Researcher: The surface this binder covers is a run of loops on a pentapeptide repeat-containing protein from bacteria. What does it offer?

Modeller: A mixture. Arginines cluster in one part, asparagines and exposed backbone lie in the middle, and isoleucine and leucine sit near a glutamate in another. The binder is a small helical protein that meets them mainly through helix 3, helix 4 and the loop between.

Researcher: Here are the sequences.
Target: MARDCPGCNLKDADLRQANLVGANLQGANLQGVDLSRANLRRANLEGANLSGATMLSTNLPGANLKNADLTGADLSGSNLIQADFTGAELDNSIFKNTLQEGSKGLR
Starting binder: MDLSKLSAEELLELAKEFAKEHMGEEYSEELAKYLEAVKNSKSDEAAEKALDFIGNTSQQEPAKYLYRIVWLYIEKLKKEQ

Predicted complex (target, then binder):
């Protein structure tokens, strides 16, 4: 409820350590956002714009990132277990030291 | 270490030991209750509750490795059925 904001414009927002478990952020503009250490377990980010986002050590297990734009995003250190990146744009994104078991759409 | 080679029982014990070492005794004891519920019922609901317990602990570096251990435990139990 309070975490739901489909289609919202959160460009360049500082969301470090935010609790966004299960949040509906479908289609949101999260360009340049800082989601480092945020919890996005099972969040819906389908079609969201995360281009250039800083997502260091972000908790994303089970998140829906289908068709998201992750161009240039840095997801280093993140938990991506069971996350779904099907159709996502991953050009120039960084996935160093990520946990990817059960994920889809990564390489 | 290749966690995929561990049995479900070995993964259960590893999860409890890891949780005790990095998250504390009380946390490990609570996690153990969720993991016993998974073992006894083998239900998707029990599995999701166990993963929720860990996954709702945001921002903690050890929690992501614990999540991996528990997720593998759950997958191993499914294959042993």
How firm is the evidence?

Modeller: Every structure and every binding outcome we discuss is computed; none is a laboratory measurement.

Researcher: Trial 1 starts from that binder. Predict the direction in which Leu51→Arg + Arg68→Gln shifts affinity for the target.

Modeller: Downward; affinity likely drops, so the starting binder stays the best design so far. On helix 4, the binder's Arg68 packs against target Ile81, Leu99 and Glu101 and forms a salt bridge with Glu101. Leu51, on helix 3, only grazes target Arg41. The variant's pose is too uncertain to read new contacts. Gln68 has no charge to pair with Glu101, which may contribute.

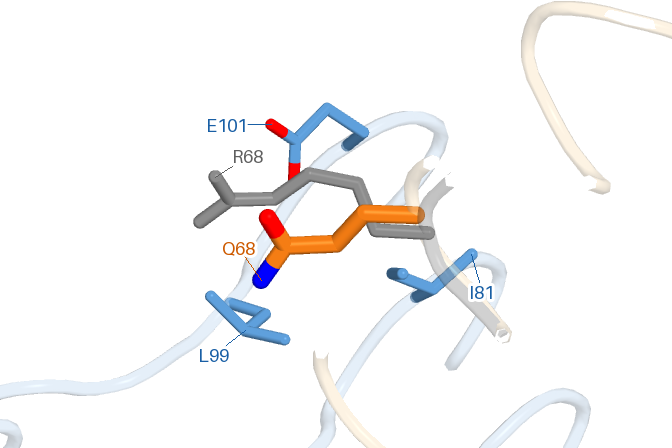
Binder Arg68→Gln near target Ile81, Leu99 and Glu101, with the old side chain gray, the new one orange and the target's residues blue. These views use one predicted model apiece and draw its polar contacts as dashes; the description keeps to bonds found in a majority of the models.

Researcher: Trial 2. Statement: Gln59→Asn + Arg68→Lys + Trp71→Lys would impair recognition of the target. True?

Modeller: True, recognition would be impaired, by this prediction, and the changes are dropped. In the loop, binder Gln59's side chain hydrogen-bonds to the backbone of target Arg37. Trp71, on helix 4, packs on Ile81, Gln82, Glu101 and Gly102, next to Arg68's site. The model can't settle where the variant sits. Lys71 gives up a broad aromatic surface, a plausible cost, but the trial can't separate the changes.

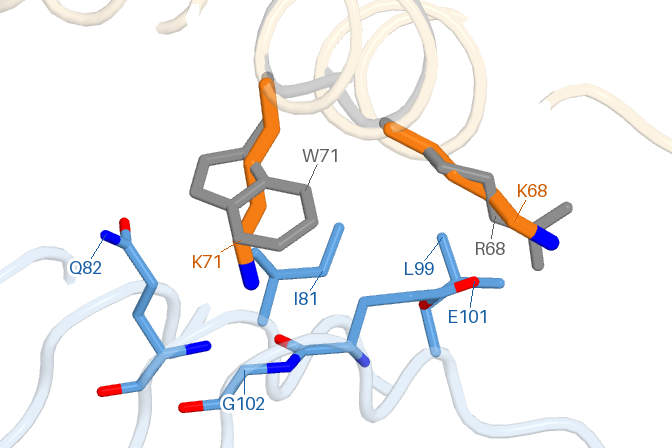
Binder Trp71→Lys and Arg68→Lys, laid onto the earlier design's pose, near target Ile81, Gln82, Leu99, Glu101 and Gly102.

Researcher: Trial 3. What's the likely effect of Glu48→Pro + Lys64→Asp?

Modeller: Likely a loss in binding; neither change is kept. Binder Glu48, on helix 3, forms salt bridges with target Arg41 and Arg42. Lys64, on helix 4, hydrogen-bonds through its side chain to the backbone of Gly77 and packs on Asn79 and Leu99. The new arrangement isn't predicted reliably. Pro48 can't carry the negative charge that faces those arginines, which may hurt.

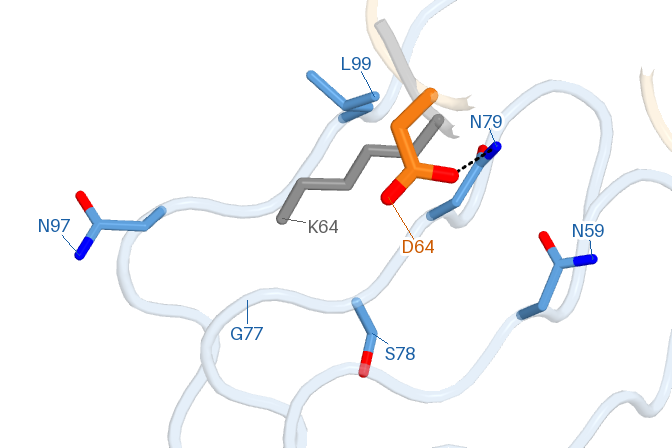
Binder Lys64→Asp near target Asn59, Gly77, Ser78, Asn79, Asn97 and Leu99.

Researcher: Trial 4. Should I expect Lys64→Met + Trp71→Met to leave binding to the target intact, or change it?

Modeller: Change it, for the worse, according to the prediction. The best design so far keeps Lys64, with its hold on Gly77 and its packing, and Trp71, which covers Ile81 and its neighbours. No trustworthy pose shows what the methionines do. Met64 can't replace the lysine's hydrogen bond, and Met71 isn't aromatic; either could matter.

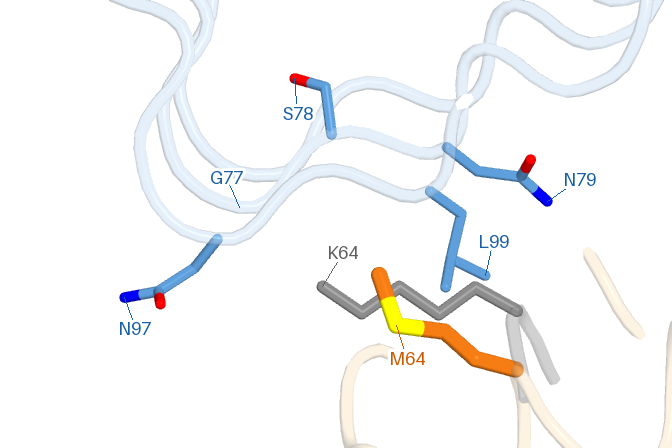
Binder Lys64→Met near target Gly77, Ser78, Asn79, Asn97 and Leu99.

Researcher: Trial 5. Would you kindly tell me whether the Glu48→Asp + Arg68→Asn variant is a gain or a loss for binding, in your view?

Modeller: Seemingly a loss, so the binder stays as it was. Glu48 bridges Arg41 and Arg42, while Arg68 bridges Glu101 and packs beside it. The variant's contacts remain unresolved. Asp48 keeps the negative charge on a shorter side chain, but Asn68 loses the positive charge; that second loss may weigh more, though the pair was only tried together.

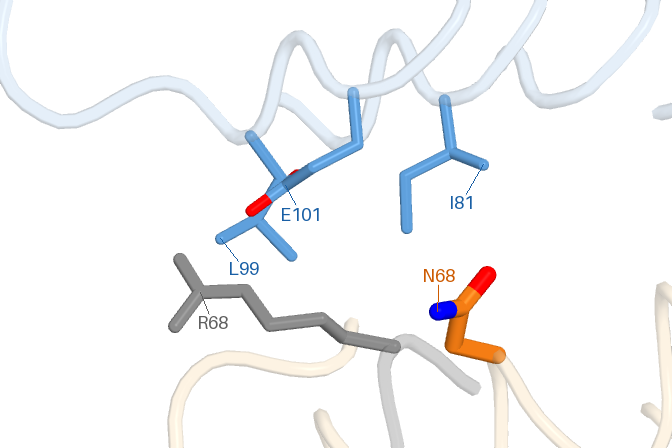
Binder Arg68→Asn near target Ile81, Leu99 and Glu101.

Researcher: Trial 6. Is Trp71→Val a neutral change as far as binding goes?

Modeller: No, it's detrimental, the prediction says, and Trp71 stays. Here the change stands alone, so the loss belongs to it. Trp71 packs on target Ile81, Gln82, Glu101 and Gly102; Val71 has no dependable predicted placement. Valine is much smaller and not aromatic, so it probably covers less of this patch.

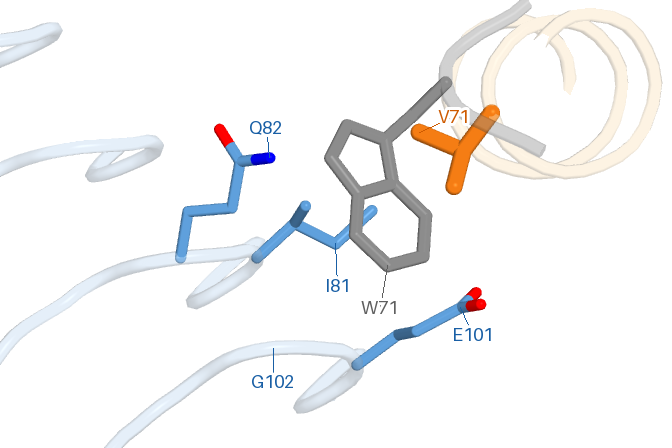
Binder Trp71→Val near target Ile81, Gln82, Glu101 and Gly102.

Researcher: Trial 7. Predict the direction in which Gln59→Met + Trp71→Tyr shifts affinity for the target.

Modeller: Upward; affinity likely rises, and by a large margin. Both changes carry forward. Met59 swaps the hydrogen bond to Arg37's backbone for packing on target Asn59. Tyr71 still packs on Ile81, Gln82 and Glu101, but not Gly102. Glu48 loses its bridge to Arg42. Tyr71 keeps an aromatic ring on the patch, which may help, but the gain can't be assigned to either change.

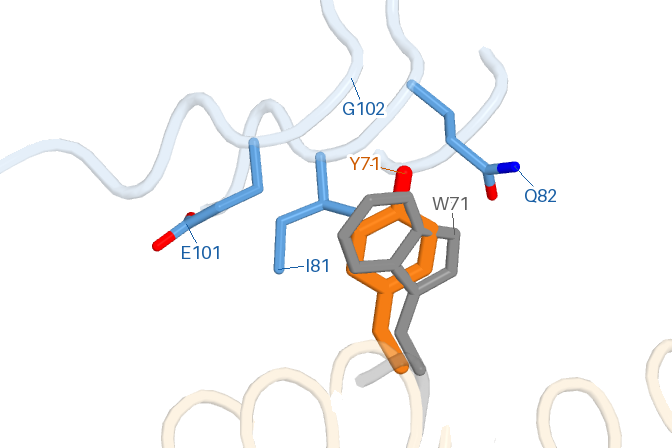
Binder Trp71→Tyr near target Ile81, Gln82, Glu101 and Gly102.

Researcher: Trial 8, on that new best. Statement: Leu14→Phe + Asn56→Asp + Tyr65→Gln would impair recognition of the target. True?

Modeller: True, recognition would be impaired, and severely, in the prediction. The changes are dropped. Residue 14, on helix 1, has no steady target contact before or after. Asp56, on helix 3, only brushes Val21, where Asn56 also neared Asn39 and Arg41. On helix 4, Tyr65's packing on Leu99 fades to a light touch with Gln65. Glu48 regains Arg42. These modest shifts don't explain so large a loss.

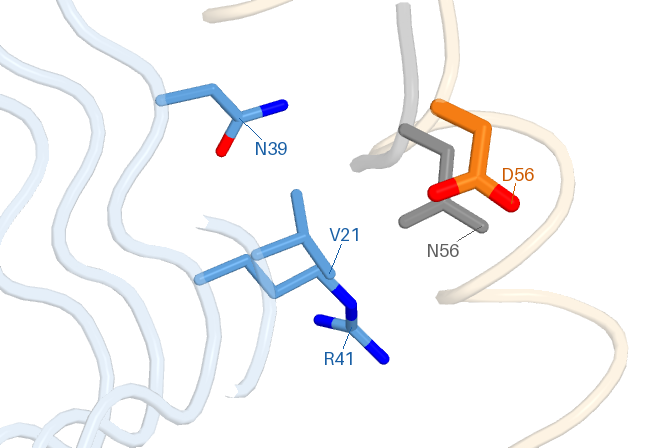
Binder Asn56→Asp near target Val21, Asn39 and Arg41.

Researcher: Trial 9. What's the likely effect of Leu51→Ile + Met59→Asp + Arg68→Lys?

Modeller: Likely a large loss in binding; nothing is kept. Leu51 makes only light contact with Arg41 and Gln82, Met59 packs on target Asn59, and Arg68 packs around its salt bridge with Glu101. The variant has no pose worth interpreting. Lys68 preserves the positive charge, so Asp59's charge in place of a nonpolar side chain may be a larger problem, but that's unproven.

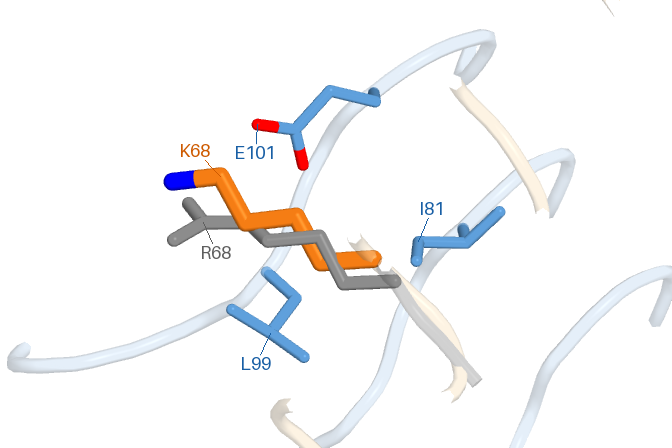
Binder Arg68→Lys near target Ile81, Leu99 and Glu101.

Researcher: Trial 10. Should I expect Met59→Asn to leave binding to the target intact, or change it?

Modeller: Leave it intact, or nearly so, by the prediction; Met59 remains in the best design so far. Binder Asn59 loses the packing on target Asn59. Nearby, however, binder Gln60 hydrogen-bonds to and packs on that same target residue, and binder Glu61 hydrogen-bonds to Ser57. Those gains may offset the loss.

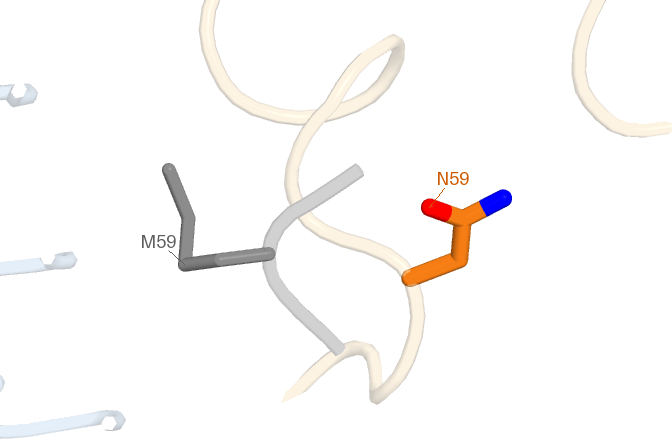
Binder Met59→Asn, with the old binder laid onto the new pose and no target residue close enough to be drawn.

Researcher: Trial 11. Would you kindly tell me whether the Asn56→Asp + Lys64→Tyr variant is a gain or a loss for binding, in your view?

Modeller: Seemingly a loss, and both changes are dropped. Yet the contacts look richer. Asp56 forms a salt bridge with target Arg41. Tyr64's side chain hydrogen-bonds to the backbones of Ser57 and Asn59 and packs on Ser57, Thr58, Asn59 and Asn79, replacing Lys64's contacts with Gly77, Asn79 and Leu99. The contacts don't account for the result.

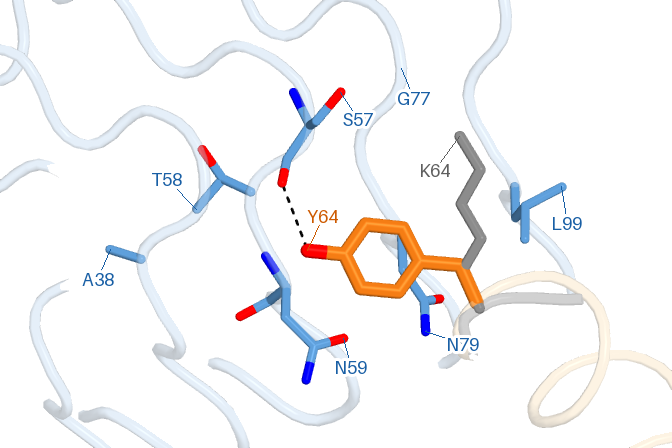
Binder Lys64→Tyr near target Ala38, Ser57, Thr58, Asn59, Gly77, Asn79 and Leu99.

Researcher: Trial 12. Is Asp52→Ala + Lys64→Tyr a neutral change as far as binding goes?

Modeller: No, it's beneficial, in the prediction, and both changes carry forward. Tyr64 makes the same contacts as in trial 11. Ala52, on helix 3, gives up Asp52's salt bridges with Arg41 and Arg42, but Glu48 regains Arg42 and Asn56's backbone hydrogen-bonds to Asn39. Met59 loses its packing on target Asn59, and Tyr67 its packing on Arg41. Glu48 may cover for the missing charge.

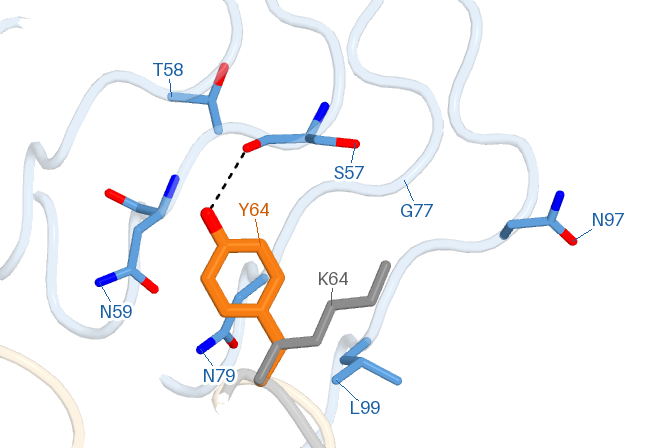
Binder Lys64→Tyr near target Ser57, Thr58, Asn59, Gly77, Asn79, Asn97 and Leu99.

Researcher: Trial 13. Predict the direction in which Asn56→Asp + Gln60→Ser + Tyr65→Gln shifts affinity for the target.

Modeller: Upward; affinity likely rises, and all these changes are kept. Asp56 trades Asn56's hydrogen bonds to Asn39 and Arg41 for a salt bridge with Arg41. Gln65 now packs on Leu99, which Tyr65 only grazed. Residue 60, in the loop, has no steady contact either way, and Tyr67 loses a hydrogen bond to Arg41. With Asp52 gone, Asp56's negative charge may be better accommodated than in trials 8 and 11.

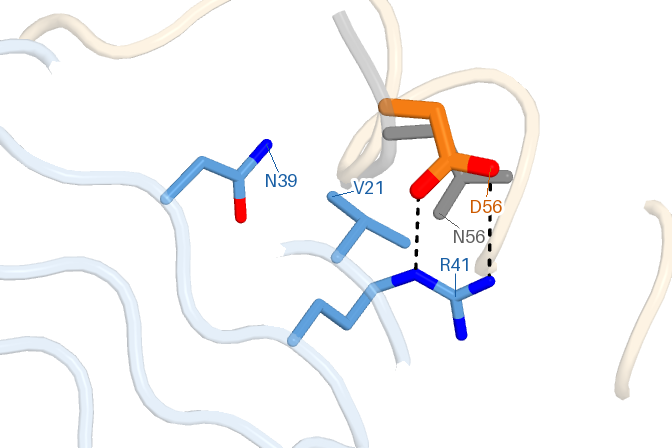
Binder Asn56→Asp near target Val21, Asn39 and Arg41.

Researcher: Trial 14. Statement: Tyr64→Pro would impair recognition of the target. True?

Modeller: True, recognition would be impaired, the prediction indicates, so Tyr64 stays. Its hydrogen bonds to the backbones of Ser57 and Asn59 vanish, along with its packing; Pro64 merely skims Asn79 and Leu99. Proline has neither the aromatic ring nor the hydroxyl, a likely reason for the loss.

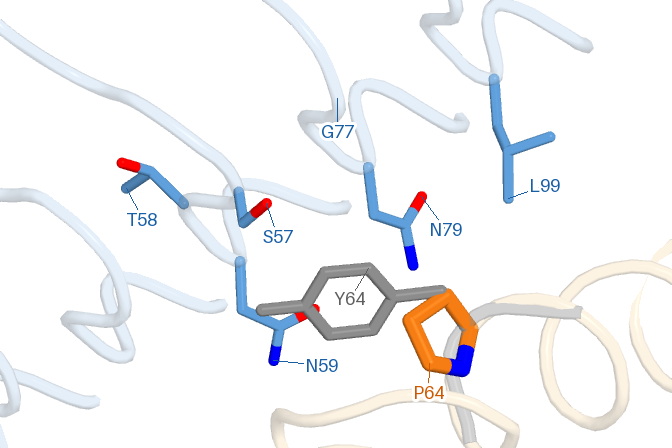
Binder Tyr64→Pro near target Ser57, Thr58, Asn59, Gly77, Asn79 and Leu99.

Researcher: Trial 15. What's the likely effect of Ile54→Val?

Modeller: Likely a gain in binding, and Val54 carries forward. Residue 54, on helix 3, has no steady target contact before or after, and neighbouring Gly55 even loses its backbone hydrogen bond to Asn39. The contacts don't explain the gain.

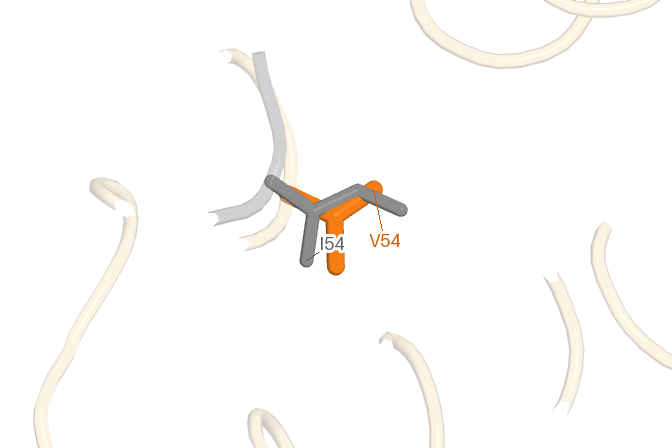
Binder Ile54→Val, with no target residue close enough to be drawn.

Researcher: Trial 16. Should I expect Met59→Glu + Tyr71→His to leave binding to the target intact, or change it?

Modeller: Change it, much for the worse, on this prediction; neither is kept. Met59 now packs on target Arg37, Ala38, Asn39 and Asn59, while Tyr71 covers Ile81, Gln82 and Glu101. The variant's interface can't be read with confidence. Glu59 puts a charge where a nonpolar side chain packs, a possible cause, though His71 may share the blame.

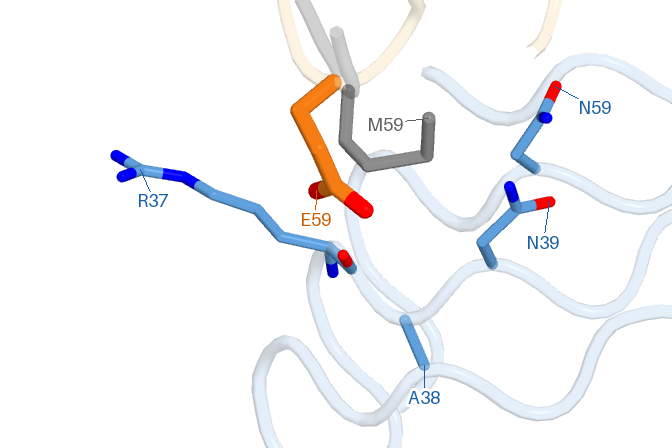
Binder Met59→Glu, laid onto the earlier design's pose, near target Arg37, Ala38, Asn39 and Asn59.

Researcher: Trial 17. Would you kindly tell me whether the Tyr64→Leu variant is a gain or a loss for binding, in your view?

Modeller: Seemingly a loss, and a large one, so Tyr64 stays. Leu64 still packs on target Asn59 but loses the hydrogen bonds to the Ser57 and Asn59 backbones and the packing on Ser57, Thr58 and Asn79. Leucine is nonpolar, so it can't replace what tyrosine's hydroxyl offers.

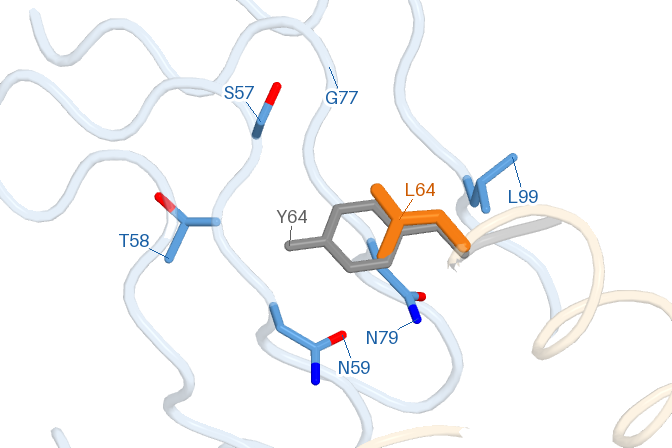
Binder Tyr64→Leu near target Ser57, Thr58, Asn59, Gly77, Asn79 and Leu99.

Researcher: Trial 18. Is Met59→Asp + Tyr64→Val + Gln65→Glu a neutral change as far as binding goes?

Modeller: No, it's detrimental, strongly so in the prediction, and the changes are dropped. Asp59 only skims Arg37, Val64 packs on Asn79 alone, and Glu65 loses Leu99. Asp56 also loses its hydrogen bond to Asn39. Gly55's backbone hydrogen bond to Asn39 and Tyr67's packing on Arg41 appear, but seemingly don't compensate. Losing Tyr64's ring and hydroxyl probably contributes.

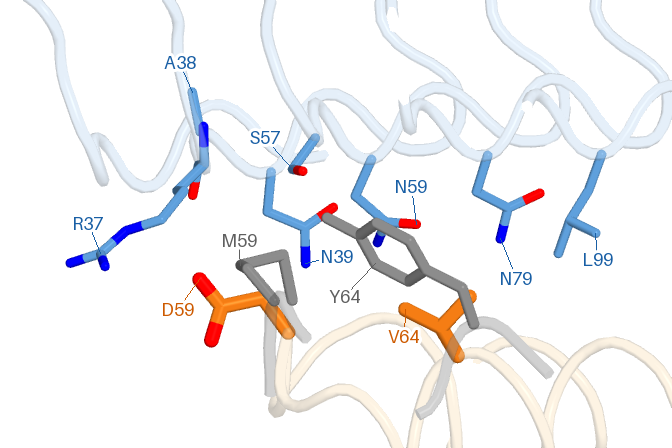
Binder Tyr64→Val and Met59→Asp near target Arg37, Ala38, Asn39, Ser57, Asn59, Asn79 and Leu99.

Researcher: Which design is the overall best?

Modeller: The one from trial 15, predicted to bind far better than the starting binder.
Final binder: MDLSKLSAEELLELAKEFAKEHMGEEYSEELAKYLEAVKNSKSDEAAEKALAFVGDTSMSEPAYQLYRIVYLYIEKLKKEQ

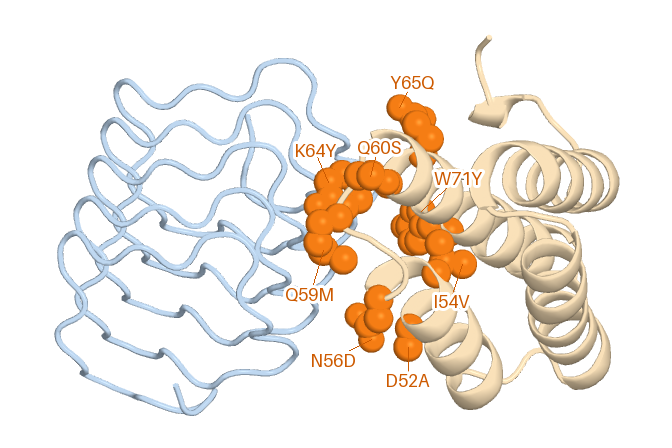
The whole final complex, with the target pale blue, the binder pale orange and the side chains that differ from the start shown as orange spheres.

Researcher: So what does this target want from a binder?

Modeller: The predictions favor tyrosine at 64, where proline and leucine each lose on their own: a ring to pack and a hydroxyl to reach the loop backbone. At 71 they favor a large aromatic. Valine alone fails there, and tyrosine arrives in a much better pair. Arg68 is worth keeping opposite Glu101, since every replacement falls in a losing combination, even lysine.

Facing Arg41 and Arg42, keep Glu48, whose replacements also lose only in company. Acid elsewhere on helix 3 depends on context: Asp56 appears in losing sets while Asp52 is present, and in a winning one after Ala52 replaces it. At 59, methionine suits the packing and asparagine looks neutral, but avoid acids, which appear only in heavily losing sets. Gln65 can pack on Leu99, though its record is mixed. Val54 helps for reasons the contacts don't reveal.